# A nanobody against a phage HTH_XRE domain protein

The surface covered by this nanobody was a largely helical patch of leucine, isoleucine and tyrosine side chains, mixed with charged groups. It belonged to an HTH_XRE domain containing protein from an uncultured Caudovirales phage.

Target sequence: MRLSNAVGDTIRLLRTDRSLTLREVSERSKVSLGHLSEIEMGKKNASNEVLEAIAVGLDLSTTELIGEVHDYLKIYDYLKEN

Starting nanobody: QVQLVESGGGLVQAGGSLRLSCAASGYTFSIIAMGWFRQAPGKEREGVAAMSANGTITLYADSVKGRFTISRDKGKNTVYLQMDSLKPEDTATYYCAALRLGDDGERSEQWGQGTQVTVSS

All structures and outcomes here were computed, not measured. Numbering runs sequentially along each chain and follows no antibody scheme.

At the start, the binder's CDR2 lay across target Leu13, Leu14, Tyr72, Ile75 and Tyr76, while residues from all three CDRs and the framework gathered around target Tyr78. Each variant made one swap in the running best.

1. I32F enlarged a CDR1 isoleucine that had no consistent contact with the target. Predicted affinity increased, and this became the running best. Phe32 found no steady partner either, but binder Thr56 met target Asp17 and binder Leu101 met target Lys74, while binder Ala33 and Ala50 left target Tyr78. The benefit may have been indirect.

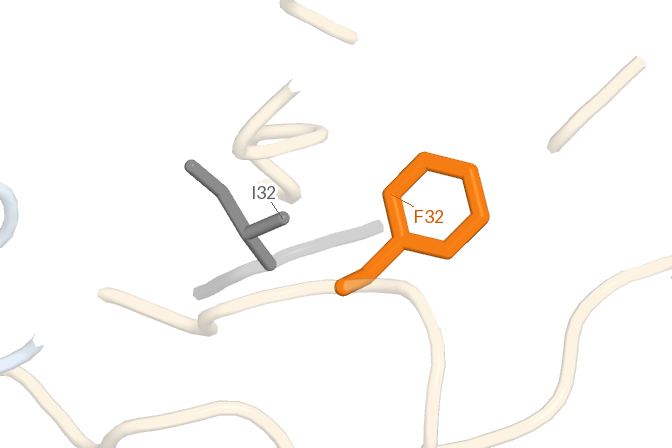
I32F, with the old side chain gray and the new one orange; target residues, blue in close-ups, are too distant to appear here. Only one of the repeated predictions is pictured each time, with dashes for its possible hydrogen bonds; only those that persist from model to model count as bonds in the text.

2. R107F replaced a CDR3 arginine that formed a salt bridge with target Glu81. The variant was a better predicted binder and was carried forward. Phe107 lay against target Lys74, and binder Phe32 now settled onto target Asp71, Lys74 and Ile75. Binder Leu101 left Lys74, and binder Asn54 lost its hydrogen bond to target Glu68. Covering the lysine's hydrocarbon stem with rings probably outweighed the lost polar interactions.

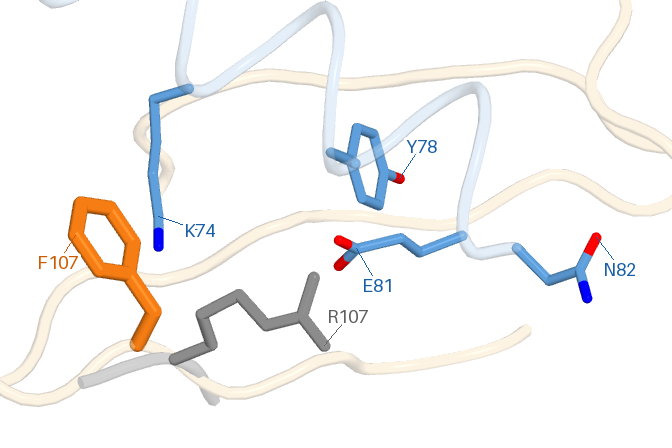
R107F, with target Lys74, Tyr78, Glu81 and Asn82.

3. T56I changed the CDR2 threonine resting on target Asp17. Predicted affinity decreased, so the swap was dropped. Ile56 reached target Leu13 and Leu14 as well as Asp17, and hydrogen bonds formed elsewhere, but binder Phe32 lost its contacts. That loss may have cost more than the local gain.

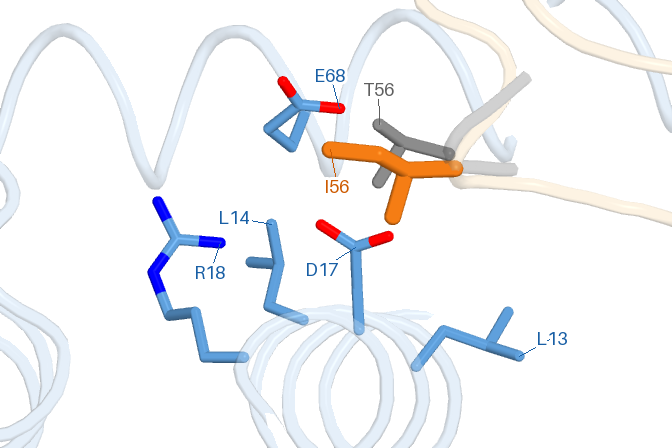
T56I, with target Leu13, Leu14, Asp17, Arg18 and Glu68.

4. F107Y added a hydroxyl to the CDR3 ring lying against target Lys74. By the model, this variant was far less likely to bind, and Phe107 stayed. The tyrosine only grazed target Glu81, binder Leu101 returned to Lys74, and binder Phe32 disengaged. The hydroxyl's need for water or a polar partner may have disturbed the arrangement of both rings.

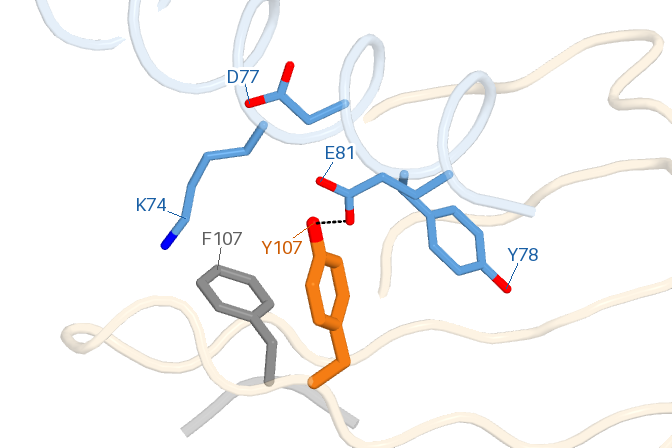
F107Y, with target Lys74, Asp77, Tyr78 and Glu81.

5. L59D put an acid in place of the CDR2 leucine nestled among target Tyr72, Ile75 and Tyr76. The predicted effect was strongly negative, and leucine was retained. The model could not place this binder reliably, leaving no contacts to interpret. Burying a charge in that hydrophobic patch would plausibly be costly.

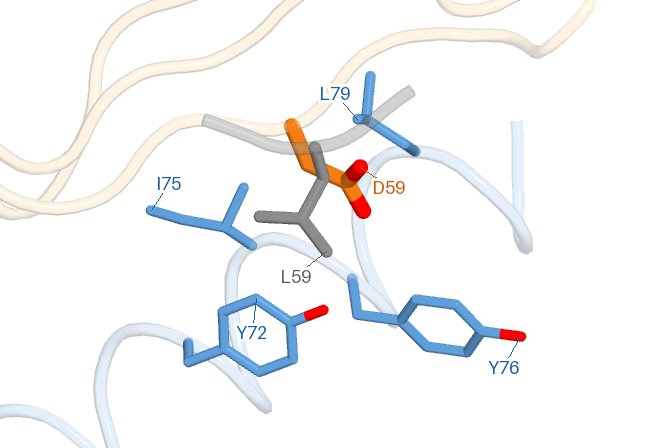
L59D, with target Tyr72, Ile75, Tyr76 and Leu79.

6. L59Y exchanged the same leucine, beside target Tyr72, Ile75 and Tyr76, for an aromatic residue. Predicted affinity decreased sharply, leaving the running best unchanged. Tyr59 kept the target tyrosines and reached Leu79 and Lys80, but both it and binder Phe32 lost target Ile75. The ring was probably too bulky to sit where leucine had.

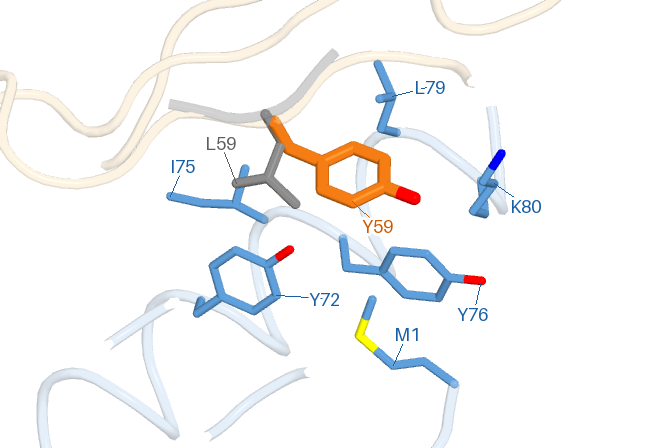
L59Y, with target Tyr72, Ile75, Tyr76, Leu79 and Lys80.

7. F32L removed the CDR1 ring that touched target Asp71, Lys74 and Ile75. The result was a much poorer predicted binder and was set aside. No dependable binding geometry emerged. Since leucine is also hydrophobic, the ring's size or flatness seemed to matter.

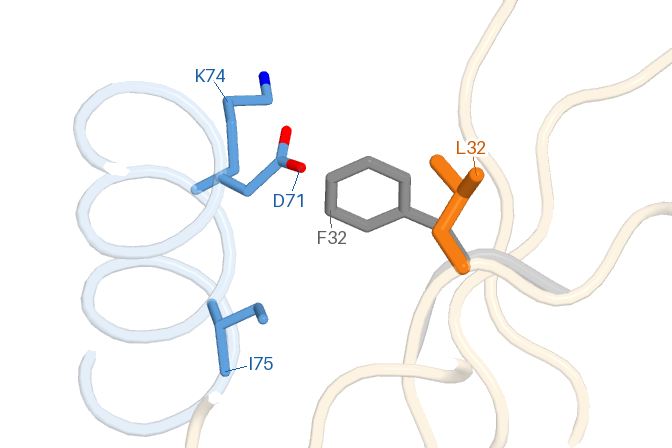
F32L, with target Asp71, Lys74 and Ile75.

8. A33W greatly enlarged a CDR1 alanine in contact with target Ile75. Predicted affinity decreased steeply, so alanine remained. Trp33 touched target Tyr72 and Ile75, but the binder shifted: its Asn54 hydrogen-bonded to target Thr16 and the Leu13 backbone, and its Phe32 came away. Apparently the original arrangement had no room for tryptophan.

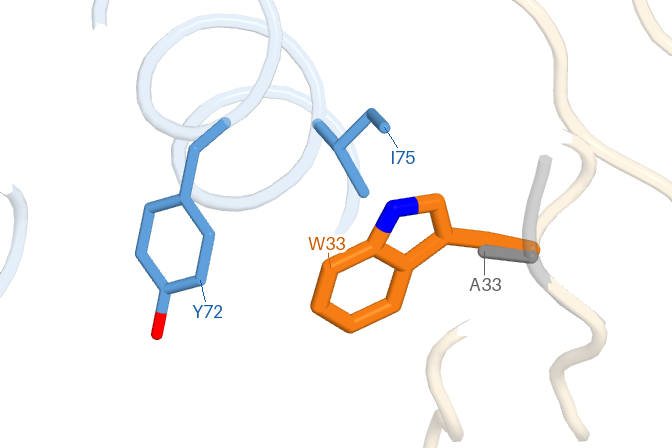
A33W, with target Tyr72 and Ile75 and the old binder superimposed on the new pose.

9. F107W offered a larger ring where the CDR3 phenylalanine met target Lys74. The predicted effect was negative, and the swap was not kept. Trp107 contacted target Lys74 and Tyr78, and new hydrogen bonds appeared elsewhere, yet binder Phe32 lost its hold. Reaching Lys74 seemed insufficient unless Phe32 could sit there too.

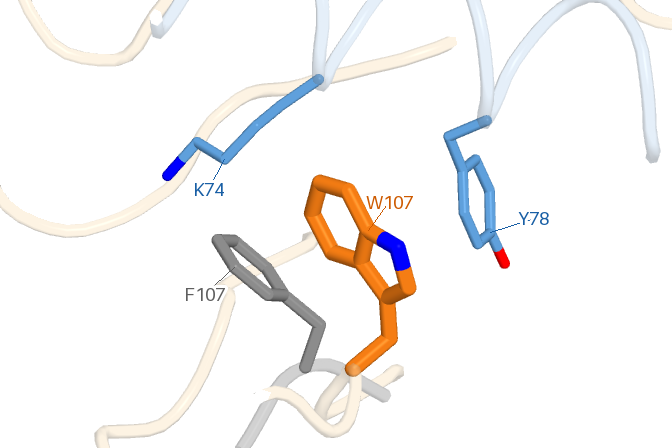
F107W, with target Lys74 and Tyr78.

10. T58H altered a CDR2 threonine that just brushed target Leu13. The model judged this variant less likely to bind, and the running best stood. His58 leaned more fully on Leu13, and binder Asn54 regained its bond to target Glu68, but binder Phe32 again detached. A closer fit in CDR2 may have come at CDR1's expense.

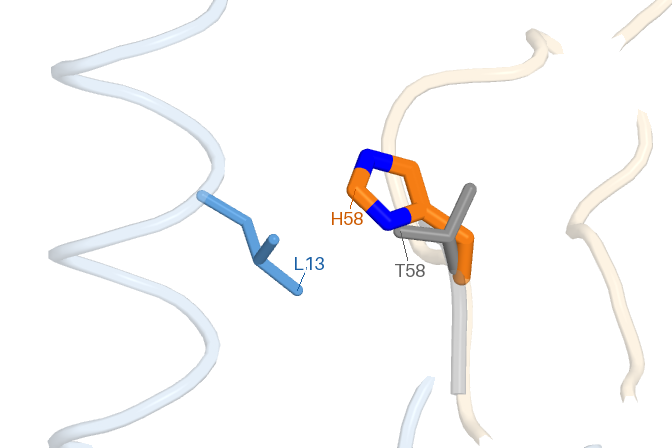
T58H, with target Leu13.

11. F32M substituted a flexible chain for the CDR1 ring against target Asp71, Lys74 and Ile75. Predicted affinity decreased greatly, and Phe32 was kept. The modelled complex was too uncertain to read. As with leucine, hydrophobic character alone appeared unable to replace a rigid aromatic face.

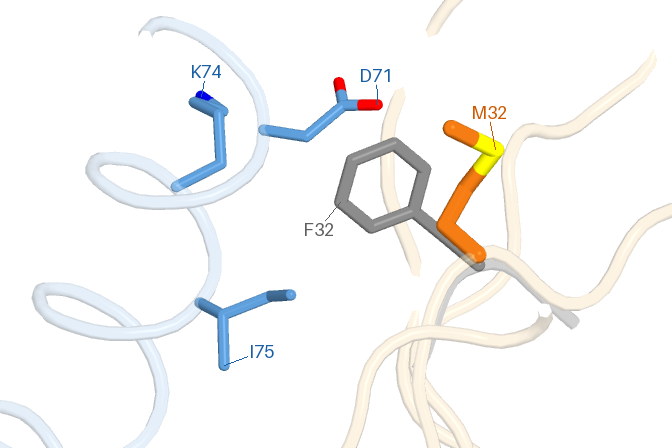
F32M, with target Asp71, Lys74 and Ile75.

12. E109I replaced a CDR3 glutamate lying against target Tyr78. The predicted effect was positive, making this the running best. Ile109 contacted both Tyr78 and target Asn82. New hydrogen bonds joined the backbone of binder Gly35 to Tyr78, and framework Arg45 to the backbone of Asn82. A nonpolar neighbour probably suited the tyrosine ring better than a charge, letting the end of the target nestle closer.

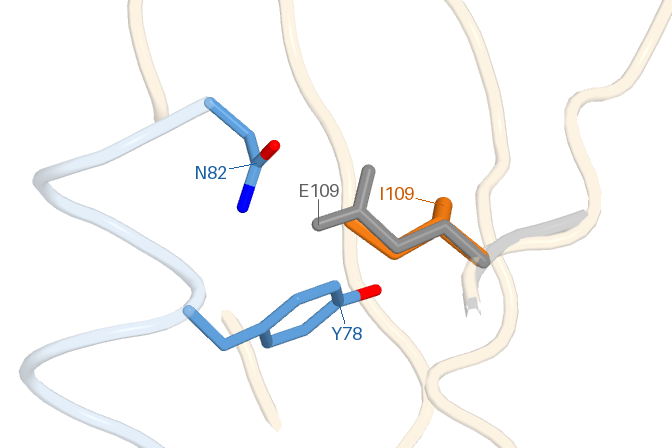
E109I, with target Tyr78 and Asn82.

13. T56I was tried again, now alongside Ile109, with the threonine still touching target Asp17. Predicted affinity was essentially unchanged, and Thr56 stayed. Ile56 met target Leu14 and Asp17, and this time binder Phe32 held its place. That may explain why the earlier penalty vanished: a swap's effect can depend on the rest of the design.

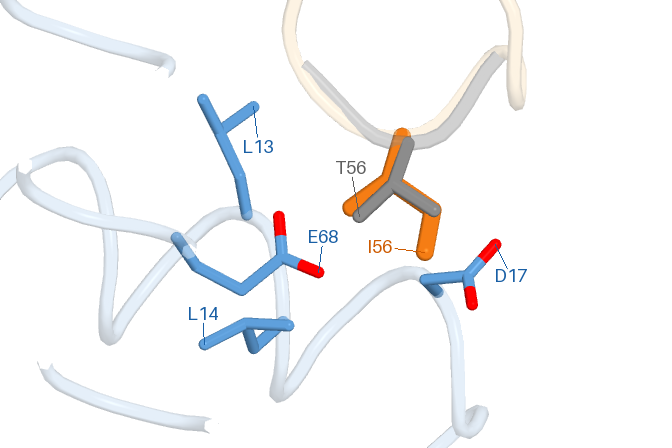
T56I, with target Leu13, Leu14, Asp17 and Glu68.

14. M34W enlarged a CDR1 methionine in only glancing contact with target Tyr78. The predicted effect was neutral, and the swap was not carried forward. Trp34 likewise only skimmed Tyr78, although binder Ala33 gained contact with it. This side chain likely pointed away from the interface.

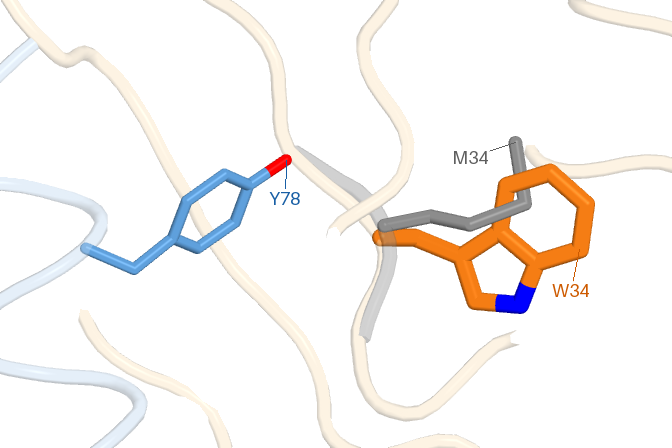
M34W, with target Tyr78.

15. I109Y placed a ring where the CDR3 isoleucine touched target Tyr78 and Asn82. This was a poorer predicted binder, so Ile109 remained. Tyr109 kept the same partners, but binder Arg45 lost its hydrogen bond to the Asn82 backbone. The extra bulk may have nudged the target's end aside.

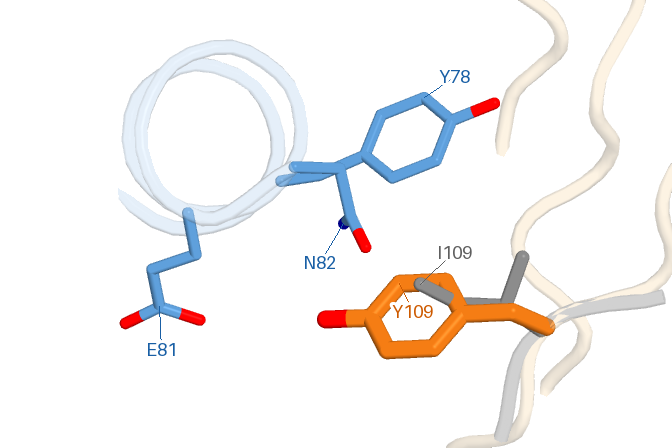
I109Y, with target Tyr78, Glu81 and Asn82.

16. G102D added a charge at a CDR3 glycine with no lasting target contact. By the model, the variant was about as likely to bind, and glycine was retained. Asp102 also stayed clear of the target, presumably facing solvent.

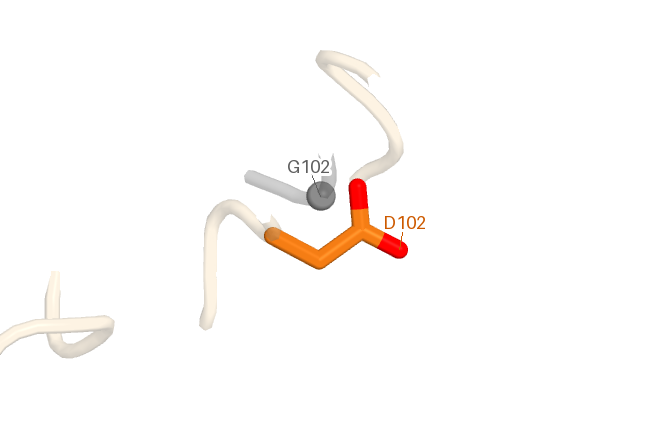
G102D, with no target residue near enough to be drawn.

The best design overall carried I32F/R107F/E109I. It was a far better predicted binder than the starting nanobody, with a confidently modelled interface.

Final nanobody: QVQLVESGGGLVQAGGSLRLSCAASGYTFSIFAMGWFRQAPGKEREGVAAMSANGTITLYADSVKGRFTISRDKGKNTVYLQMDSLKPEDTATYYCAALRLGDDGEFSIQWGQGTQVTVSS

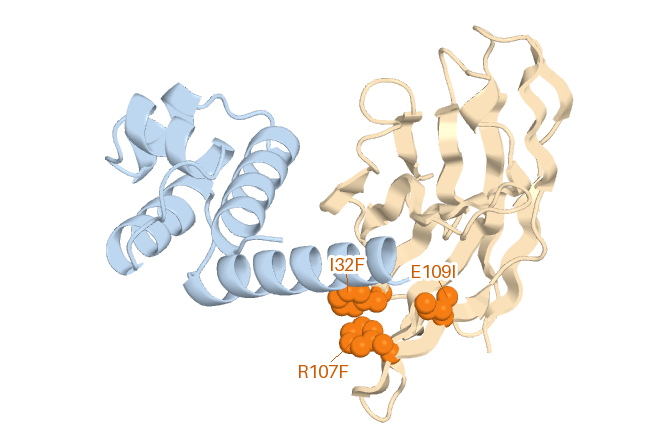
The final complex, with the target pale blue, the binder pale orange and the side chains changed by I32F/R107F/E109I as orange spheres.

So what did this target want from a binder? The predictions favored phenylalanine at binder positions 32 and 107, both against target Lys74, with Phe32 also covering Asp71 and Ile75. They favored leucine at 59, alongside Ile57, on the target's hydrophobic patch around Tyr72 and Ile75, and a small residue at 33. Near target Tyr78 and Asn82, they preferred a nonpolar isoleucine at 109, accompanied by binder Phe37, Leu99 and Trp111 and by hydrogen bonds from Arg45 and the Gly35 and Ala97 backbones.

The predictions argued against an acid or a bulky ring at 59, aliphatic replacements at 32, tryptophan at 33 or 107, and tyrosine at 107 or 109. Above all, they disfavored swaps that gained local contacts while pulling Phe32 off the target.